An antibody Fv against a DVU0772 family protein

The starting design is an antibody Fv modelled against a DVU0772 family protein from Desulfocurvus, with its heavy chain on a helix and its light chain on neighbouring loops. The target sequence may represent only one domain. Both the complexes and the binding outcomes described here are computed, and neither is measured.

Target: MSQLNQFRNLHIDWDMEPADAVALYLEWGNSGYGGSYENRVKSRNDVSNYFVVYNWEDGPTVCLVRRTMEGAEDLACLRPPADIRRRFEQEVGGNKGVYPINGEIRGWLEKELYN

Starting design: VH: EVQLQQSGPELVKPGASVKMSCKASGYTFTDYSMHWVKQKPGQGLEWIGYITPESGITKYNEKFKGKATLTSDKSSSTAYMELSSLTSEDSAVYYCARRSPFSYWGQGTLVTVSA VL: DIVMTQSPATLSVTPGDRVSLSCRASQSVGAYLHWYRQKSHESPRLLIKYASRLVSGIPSRFSGSGSGSDFTLSINSVEPEDVGVYYCQNTFQLPLTFGSGTKLEIK

This is the structural model for those sequences.
Amino acid sequence: MSQLNQFRNLHIDWDMEPADAVALYLEWGNSGYGGSYENRVKSRNDVSNYFVVYNWEDGPTVCLVRRTMEGAEDLACLRPPADIRRRFEQEVGGNKGVYPINGEIRGWLEKELYN
Amino acid sequence: EVQLQQSGPELVKPGASVKMSCKASGYTFTDYSMHWVKQKPGQGLEWIGYITPESGITKYNEKFKGKATLTSDKSSSTAYMELSSLTSEDSAVYYCARRSPFSYWGQGTLVTVSA
Amino acid sequence: DIVMTQSPATLSVTPGDRVSLSCRASQSVGAYLHWYRQKSHESPRLLIKYASRLVSGIPSRFSGSGSGSDFTLSINSVEPEDVGVYYCQNTFQLPLTFGSGTKLEIK
């Protein structure tokens, strides 16, 4: 059983980009549009769970992030297989930072999560 | 420029099958899921399912299991949907759309099932 | 399945009117609610994502509000080009589901 299998029933937004997740919560959750307090109401059940790639000195690590009104936490972090890591590094040109997952990483994660 | 070009209209008999295509351009095909949506004439939208082209993983709306089969071909950047055992209830426009929320849609493929 | 209920089914308005379209989910969808407009003989077009985030290129007269299970799309001054059917969509869980639509007509 993989480290991710415990999250198999978790709602995961596979299409969430890190920038969208940040914008959604930094603008007082879901209301997003300016003006009065009434326009910034958040649902108490509003939670984002999504994958992100952290590409630092040790190469890419893929983490399942839970983001809420209170902040973000990494629920799990996995190192992709070496060949997947190599191709990802090539794609981003070795640039460090925080990235969305690509299709290859998603396919690998789906197998880890649901098999 | 992201484009999703769908195959032309189909006129088919009950009991037959039809396979339609959605050719993607302007982005890395294998990085994004491809979704399919049904719209009967004068009616609303129904989500059929998606395919993750890199891995071949599919998810279906239970309503369309056994009716729809989603495949893709990475080398041609094309997603396919096959509808089987056609009845008049399958007469509709079928759209492909790139990852949720659906910012990019194909132009639709009209399927008409007529005796 | 999360059922998305839209009201009214049809809305007939005069250009310049301020209108509001309602979308109610059968259970909470948090912010995973999106709005589309479909003009006659066209593919749907995404207007608002995540309840309230205006999509680039969509006129500022469109806005979205709400969270959880009760959502509103507003057009602060309707223009003739806004004619079409408006759909809300749940992406909180599979299956992804759309509302039945609100048809916007010009008198």
């Amino acid at each position: 059983m993989s480290q991710l299998n415990q999250f198999r029933n978790l709602h995961i937004d596979w299409d969430m980009e890190p920038a969208d997740a940040v914008a959604l919560y930094l603008e007082w959750g879901n209301s997003g549009y300016g003006g009065s307090y009434e326009n910034r109401v958040k649902s108490r059940n509003d939670v984002s769970n999504y994958f992100v790639v952290y590409n630092w000195e040790d190469g890419p690590t893929v983490c399942l992030v839970r983001r809420t009104m209170e902040g973000a936490e990494d629920l799990a972090c996995l190192r992709p297989p070496a060949d997947i890591r190599r191709r990802f590094e090539q794609e981003v040109g070795g640039n460090k930072g925080v990235y969305p997952i690509n299709g290859e990483i998603r396919g690998w994660l789906e197998k880890e999560l649901y098999n | 420029e992201v484009q999703l070009q769908q195959s032309g209209p189909e006129l088919v008999k009950p009991g037959a099958s039809v396979k339609m295509s959605c050719k993607a351009s302007g982005y890395t095909f294998t990085d994004y899921s491809m979704h399919w949506v049904k719209q009967k004439p004068g009616q609303g939208l129904e989500w059929i399912g998606y395919i993750t082209p890199e891995s071949g993983i599919t998810k279906y709306n239970e309503k369309f299991k056994g009716k729809a089969t989603l495949t893709s071909d990475k080398s041609s950047s094309t997603a396919y949907m096959e509808l089987s055992s056609l009845t008049s209830e399958d007469s509709a426009v079928y759209y492909c759309a790139r990852r949720s929320p659906f910012s990019y849609w194909g132009q639709g493929t009209l399927v008409t099932v007529s005796a | 399945d999360i059922v998305m209920t839209q009201s009214p089914a049809t809305l007939s308005v005069t250009p310049g009117d301020r209108v509001s379209l309602s979308c109610r989910a059968s259970q909470s969808v948090g912010a995973y609610l999106h709005w589309y407009r479909q003009k006659s003989h066209e593919s749907p077009r995404l207007l608002i994502k995540y309840a309230s985030r205006l999509v680039s290129g969509i006129p500022s007269r469109f806005s979205g509000s709400g969270s959880g299970s009760d959502f509103t799309l507003s057009i602060n001054s309707v223009e003739p080009e806004d004619v079409g059917v408006y759909y809300c969509q749940n992406t909180f869980q599979l299956p992804l589901t759309f509302g039945s639509g609100t048809k916007l007509e010009i008198k």

Numbering runs sequentially along each chain. Binder residues are marked heavy or light, and unmarked residues belong to the target. Heavy CDR-H1 and CDR-H2 meet the helix at G103, R106 and E110, while heavy R99 and heavy S100 in CDR-H3 engage D15 and E17. Light Y32 and light F92 rest on H11, and light K49 and light R53 form salt bridges with D20. Each variant is made from, and compared with, the best design so far, called the working design.

The first variant combines Y to K at light position 32 with F to H at light position 92, and the modelled interface improves. In CDR-L1, the lysine trades the tyrosine's packing on H11 and D13 for a salt bridge with D13, still hydrogen bonding to S48 but lying near the positive R44. In CDR-L3, the histidine keeps the backbone bond to H11 without the packing. The pose shifts, and heavy T52 and heavy S55 gain hydrogen bonds to E110. Neither replacement can be credited alone, and the pair enters the working design.

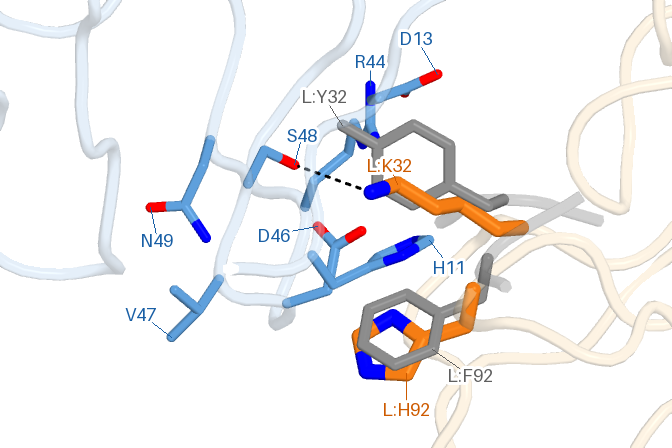
Light Y32K and F92H near H11, D13, R44 and S48, with old side chains gray, new ones orange and target residues blue. Each close-up shows one of several predicted models, with close polar atoms joined by dashes; the text goes by what most predictions agree on, which may be fewer bonds.

Replacing T with W at heavy position 52 and S with E at heavy position 55 is predicted to impair binding severely. The original CDR-H2 hydroxyls hydrogen bond to E110, whereas the variant cannot be placed reliably. The tryptophan may crowd the helix, and the glutamate may repel E110.

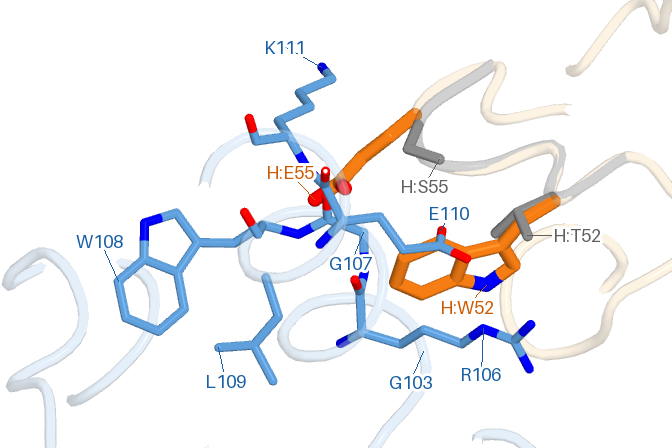
Heavy T52W and S55E laid onto the earlier pose, near R106, G107, E110 and K111.

With T to D at heavy position 52 alone, the modelled interface deteriorates sharply. No dependable pose emerges. Aspartate is close to threonine in size, so the likely difficulty is a negative charge where a hydroxyl had bonded to E110.

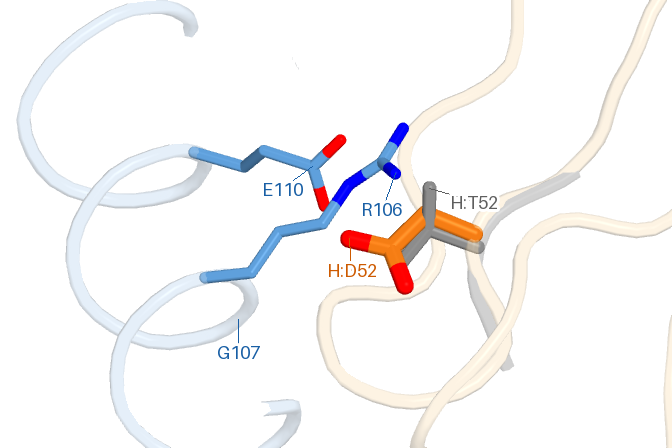
Heavy T52D laid onto the earlier pose, near R106 and E110.

A to S at light position 31 is predicted to improve binding and is carried forward. Both residues only graze R44, N45 and D46 from CDR-L1. A hydroxyl plausibly suits this polar loop, but the contacts do not explain the gain.

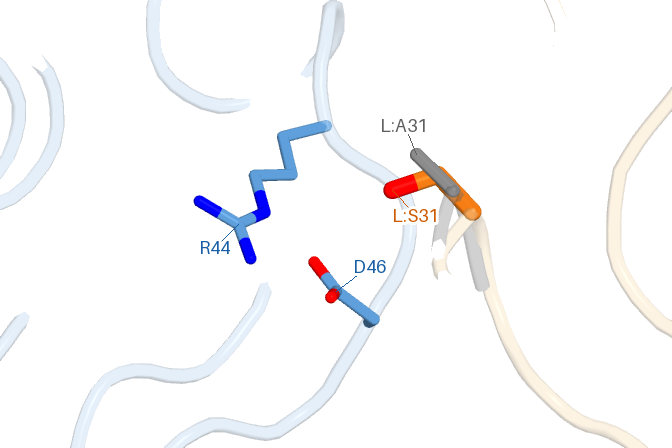
Light A31S beside R44 and D46.

When Y to N at heavy position 50 accompanies Y to W at light position 50, the modelled interface deteriorates greatly. The heavy tyrosine in CDR-H2 had brushed W14, R106 and E110, and the light tyrosine in CDR-L2 had packed on R44. The variant's placement is uncertain, and either replacement could be responsible.

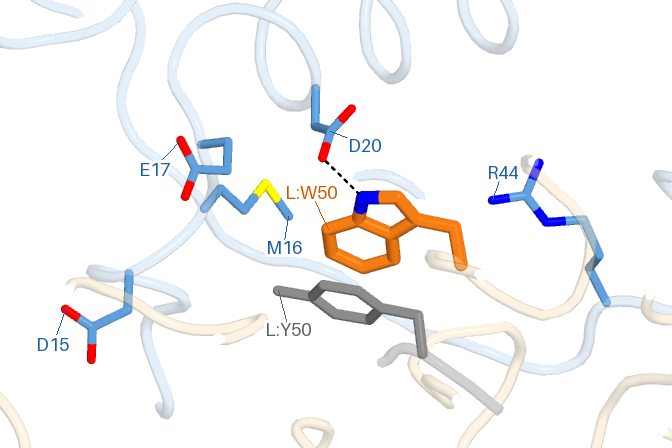
Light Y50W near D15, E17, D20 and R44.

The modelled interface improves with T to S at heavy position 52, which joins the working design. Serine gives up packing on E110 but retains the hydrogen bonds that threonine by now makes to R106 and E110. Heavy D31 gains a bond to the G103 backbone and heavy S55 packs on E110, suggesting that removal of the methyl group lets the loops settle against the helix.

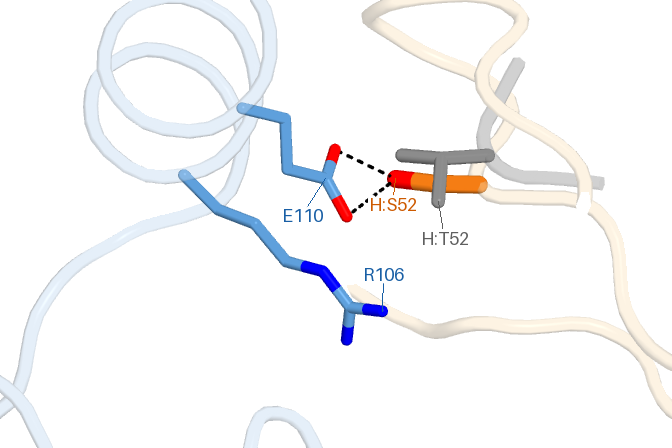
Heavy T52S beside R106 and E110.

Pairing D to N at heavy position 31 with Y to A at light position 50 is predicted to impair binding. The asparagine in CDR-H1 preserves the bond to the G103 backbone. The alanine loses the packing on R44, and heavy S100 loses a hydrogen bond to D15. The missing ring is the likelier cause, though it is not tested alone.

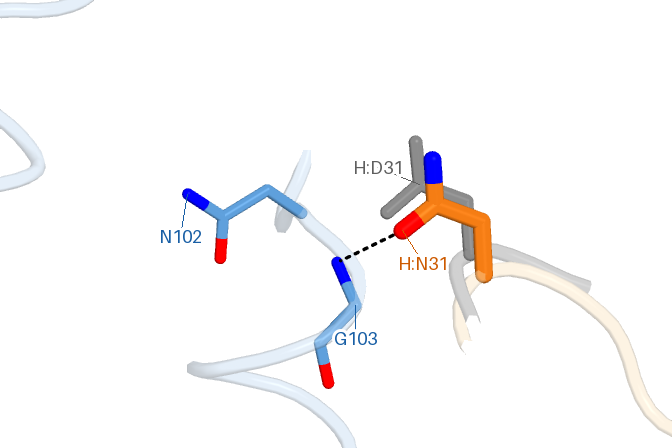
Heavy D31N beside N102 and G103.

E to Y at heavy position 54 leaves predicted binding essentially unchanged and is not adopted. Like the glutamate, the tyrosine packs on E104 and G107, and it also reaches G103. Extra contact at this part of CDR-H2 apparently adds little.

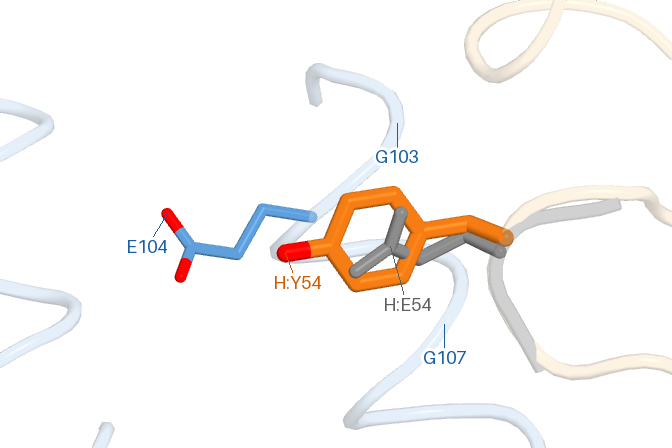
Heavy E54Y against G103, E104 and G107.

A variant with Y to T at light position 50 and L to M at light position 94 shows a large deterioration of the modelled interface. Methionine in CDR-L3 skims H11 as leucine did, but threonine makes no lasting contact in place of the ring on R44. Hydrogen bonds from heavy S52 to R106 and heavy S100 to D15 also disappear. Suspicion again falls on the lost tyrosine.

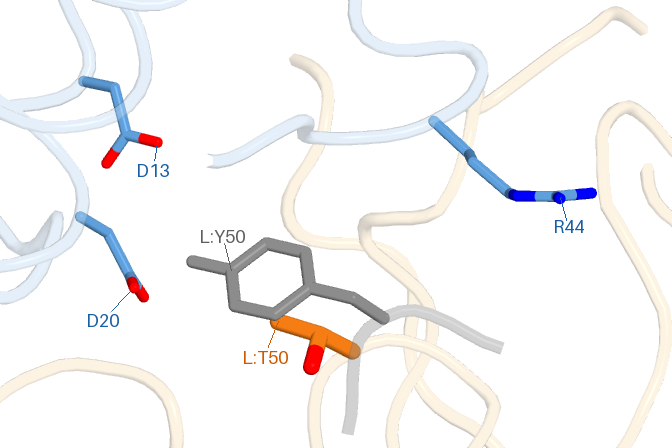
Light Y50T near D13, D20 and R44.

Changing H to Y at light position 92 is predicted to impair binding. The backbone bond to H11 survives, as it needs no particular side chain, but the distant heavy S52 loses its bond to R106. The larger ring may disturb the seating of the Fv, although the local contacts offer no explanation.

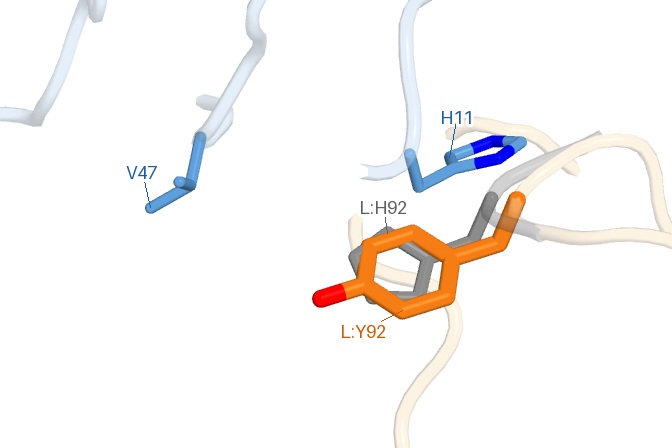
Light H92Y near H11 and V47.

Under Y to R at heavy position 50 and R to K at heavy position 99, the modelled interface deteriorates markedly. The lysine preserves the arginine's contacts with D15 and E17 and adds a salt bridge to E17. The new arginine, however, puts positive charge near R106, where the tyrosine was neutral. The pose shifts and light K49 loses its own bridge to E17. Repulsion is a plausible cause, as is loss of the ring.

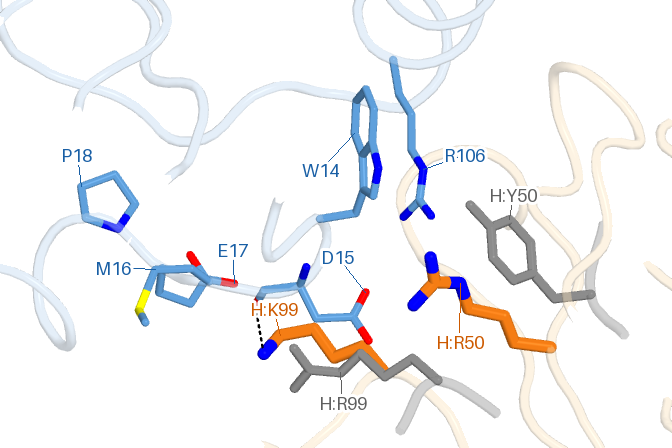
Heavy Y50R and R99K near W14, D15, E17 and R106.

S to G at heavy position 52, together with E to Y at heavy position 54, makes little difference to predicted binding, and the working design stands. Glycine forfeits the hydrogen bonds to R106 and E110, while the tyrosine again lies on G103, E104 and G107. Since that tyrosine was neutral alone, small size at heavy position 52 may matter more than the bonds.

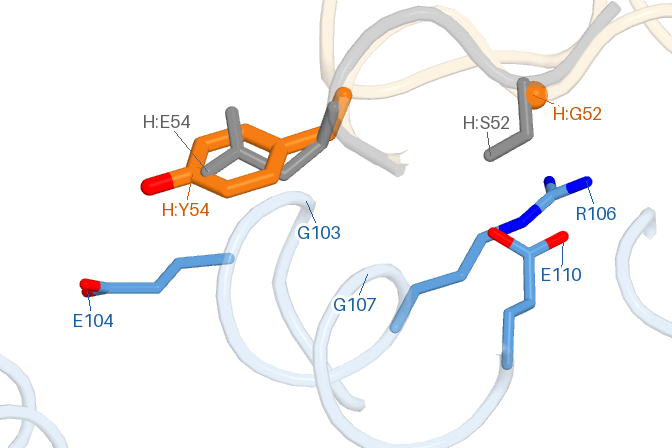
Heavy S52G and E54Y near G103, E104, R106 and E110.

On its own, Y to L at heavy position 50 is predicted to impair binding greatly. The tyrosine has only slight contact with W14 and R106, and leucine has none that persists. Yet the bonds from heavy S52 to R106 and heavy S100 to D15 are lost, which suggests that the ring supports the surrounding loops.

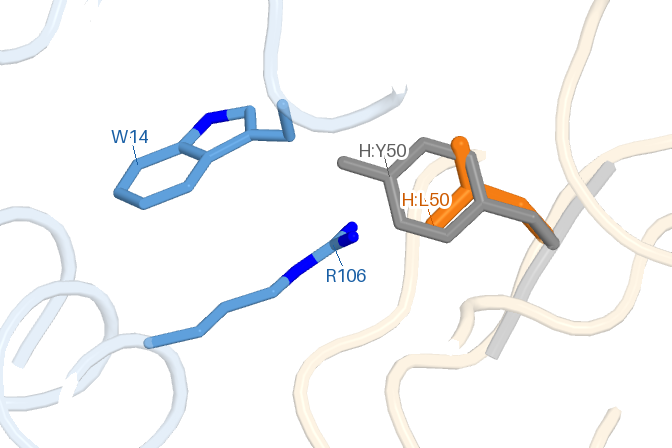
Heavy Y50L near W14 and R106.

The modelled interface deteriorates severely with K to L at light position 32. In the working design, the lysine now packs on D46 and hydrogen bonds to S48 and the V47 backbone. Leucine has no side-chain donor for these partners, which probably explains why no credible pose is found.

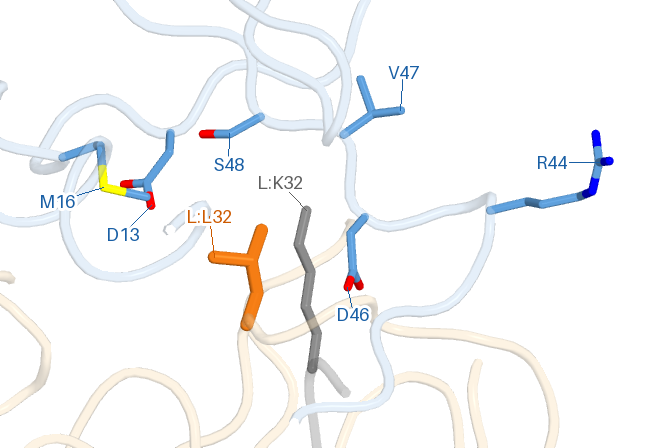
Light K32L near R44, D46, V47 and S48.

Reverting S to A at light position 31 and K to Y at light position 32 is predicted to impair binding. Alanine cannot make the hydrogen bond that serine has by now formed with D46. Tyrosine packs broadly and bonds to D13 and R44, but gives up the bonds to V47 and S48. Because serine alone had outperformed alanine, the tyrosine's share of the decline is unclear.

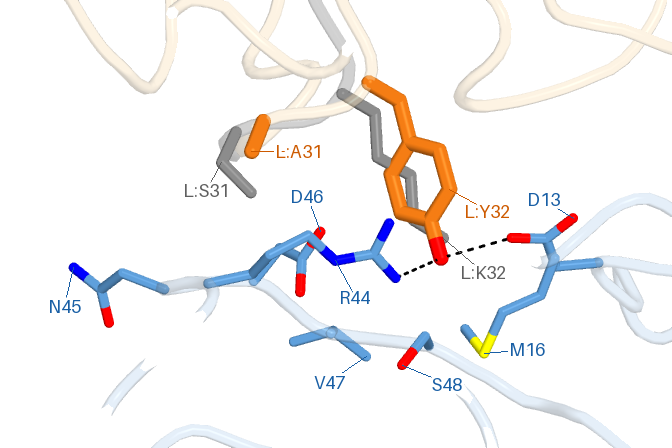
Light S31A and K32Y near D13, R44, D46, V47 and S48.

S to Y at heavy position 52 brings a steep deterioration of the modelled interface. The ring packs on R106 and E110 instead of hydrogen bonding to them, and heavy D31, E54 and S55 all lose contacts with the helix. Its bulk seems to hold the loops away.

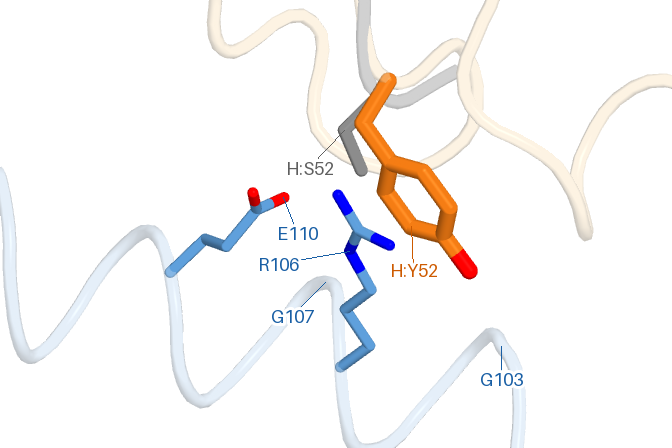
Heavy S52Y near G103, R106, G107 and E110.

Together, Y to E at heavy position 32 and E to A at heavy position 54 are predicted to improve binding, and both are kept. In CDR-H1, a tyrosine without stable target contact becomes a glutamate just within reach of R106. The alanine packs on R106 rather than E104 and G107, and light S31 gains a bond to the N45 backbone. Moving negative charge away from E104 and toward R106 may help, but the two effects are not separated.

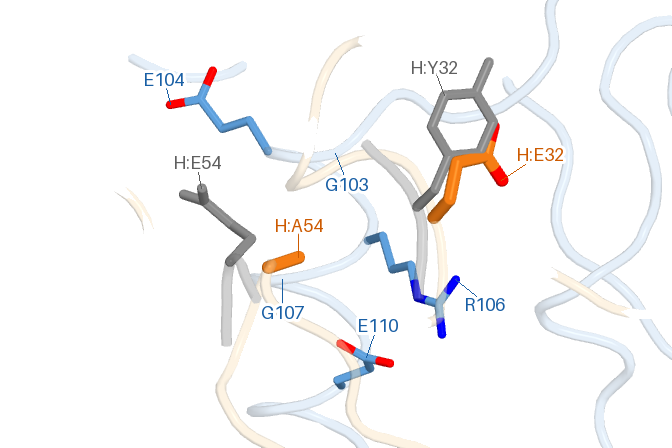
Heavy Y32E and E54A near E104, R106 and G107.

With S to F at heavy position 55, the modelled interface deteriorates greatly. Phenylalanine packs on G107, W108 and K111 but lacks the serine's hydrogen bond to E110. Heavy S33 and heavy A54 lose R106, and heavy I57 loses Y114, so the ring probably displaces its neighbours.

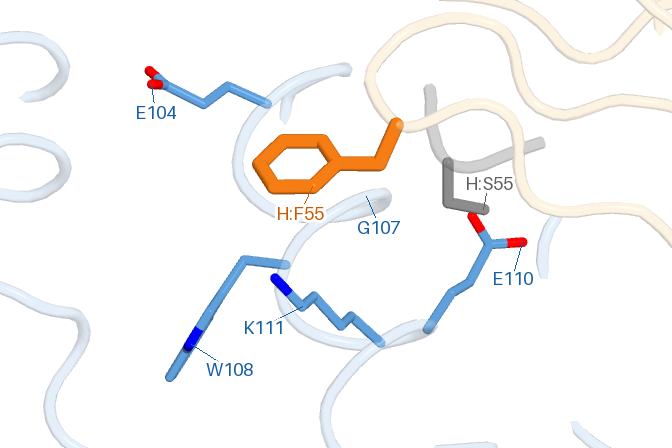
Heavy S55F near G107, W108, E110 and K111.

The best design overall thus carries heavy E32, S52 and A54 with light S31, K32 and H92. Its interface is modelled with confidence, and it is predicted to bind far better than the starting design.

Final design: VH: EVQLQQSGPELVKPGASVKMSCKASGYTFTDESMHWVKQKPGQGLEWIGYISPASGITKYNEKFKGKATLTSDKSSSTAYMELSSLTSEDSAVYYCARRSPFSYWGQGTLVTVSA VL: DIVMTQSPATLSVTPGDRVSLSCRASQSVGSKLHWYRQKSHESPRLLIKYASRLVSGIPSRFSGSGSGSDFTLSINSVEPEDVGVYYCQNTHQLPLTFGSGTKLEIK

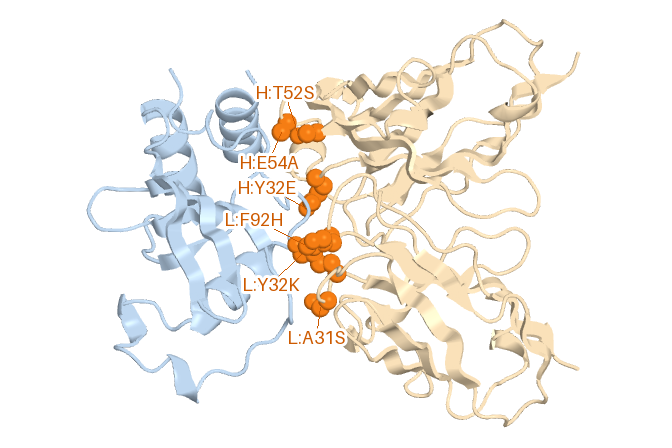
The final complex, with the target pale blue, the binder pale orange and side chains that differ from the start as orange spheres.

Against this target, the predictions favor small, uncharged side chains facing R106 and E110, especially serine at heavy positions 52 and 55. Heavy position 54 is more permissive, and its alanine is favored in combination with heavy E32. The stretch from N45 to S48 suits hydrogen bond donors, namely light S31 and light K32, while histidine is preferred to tyrosine at light position 92 beside H11. The acidic D15, E17 and D20 are met by polar and basic residues, including heavy S33, H35, R99 and S100 and light K49 and R53, though none is varied alone. Tyrosine is best retained at heavy position 50 and probably at light position 50, where the evidence comes only from paired replacements. The predictions disfavor bulky rings at heavy positions 52 and 55, an acid facing E110, and a purely hydrophobic side chain at light position 32.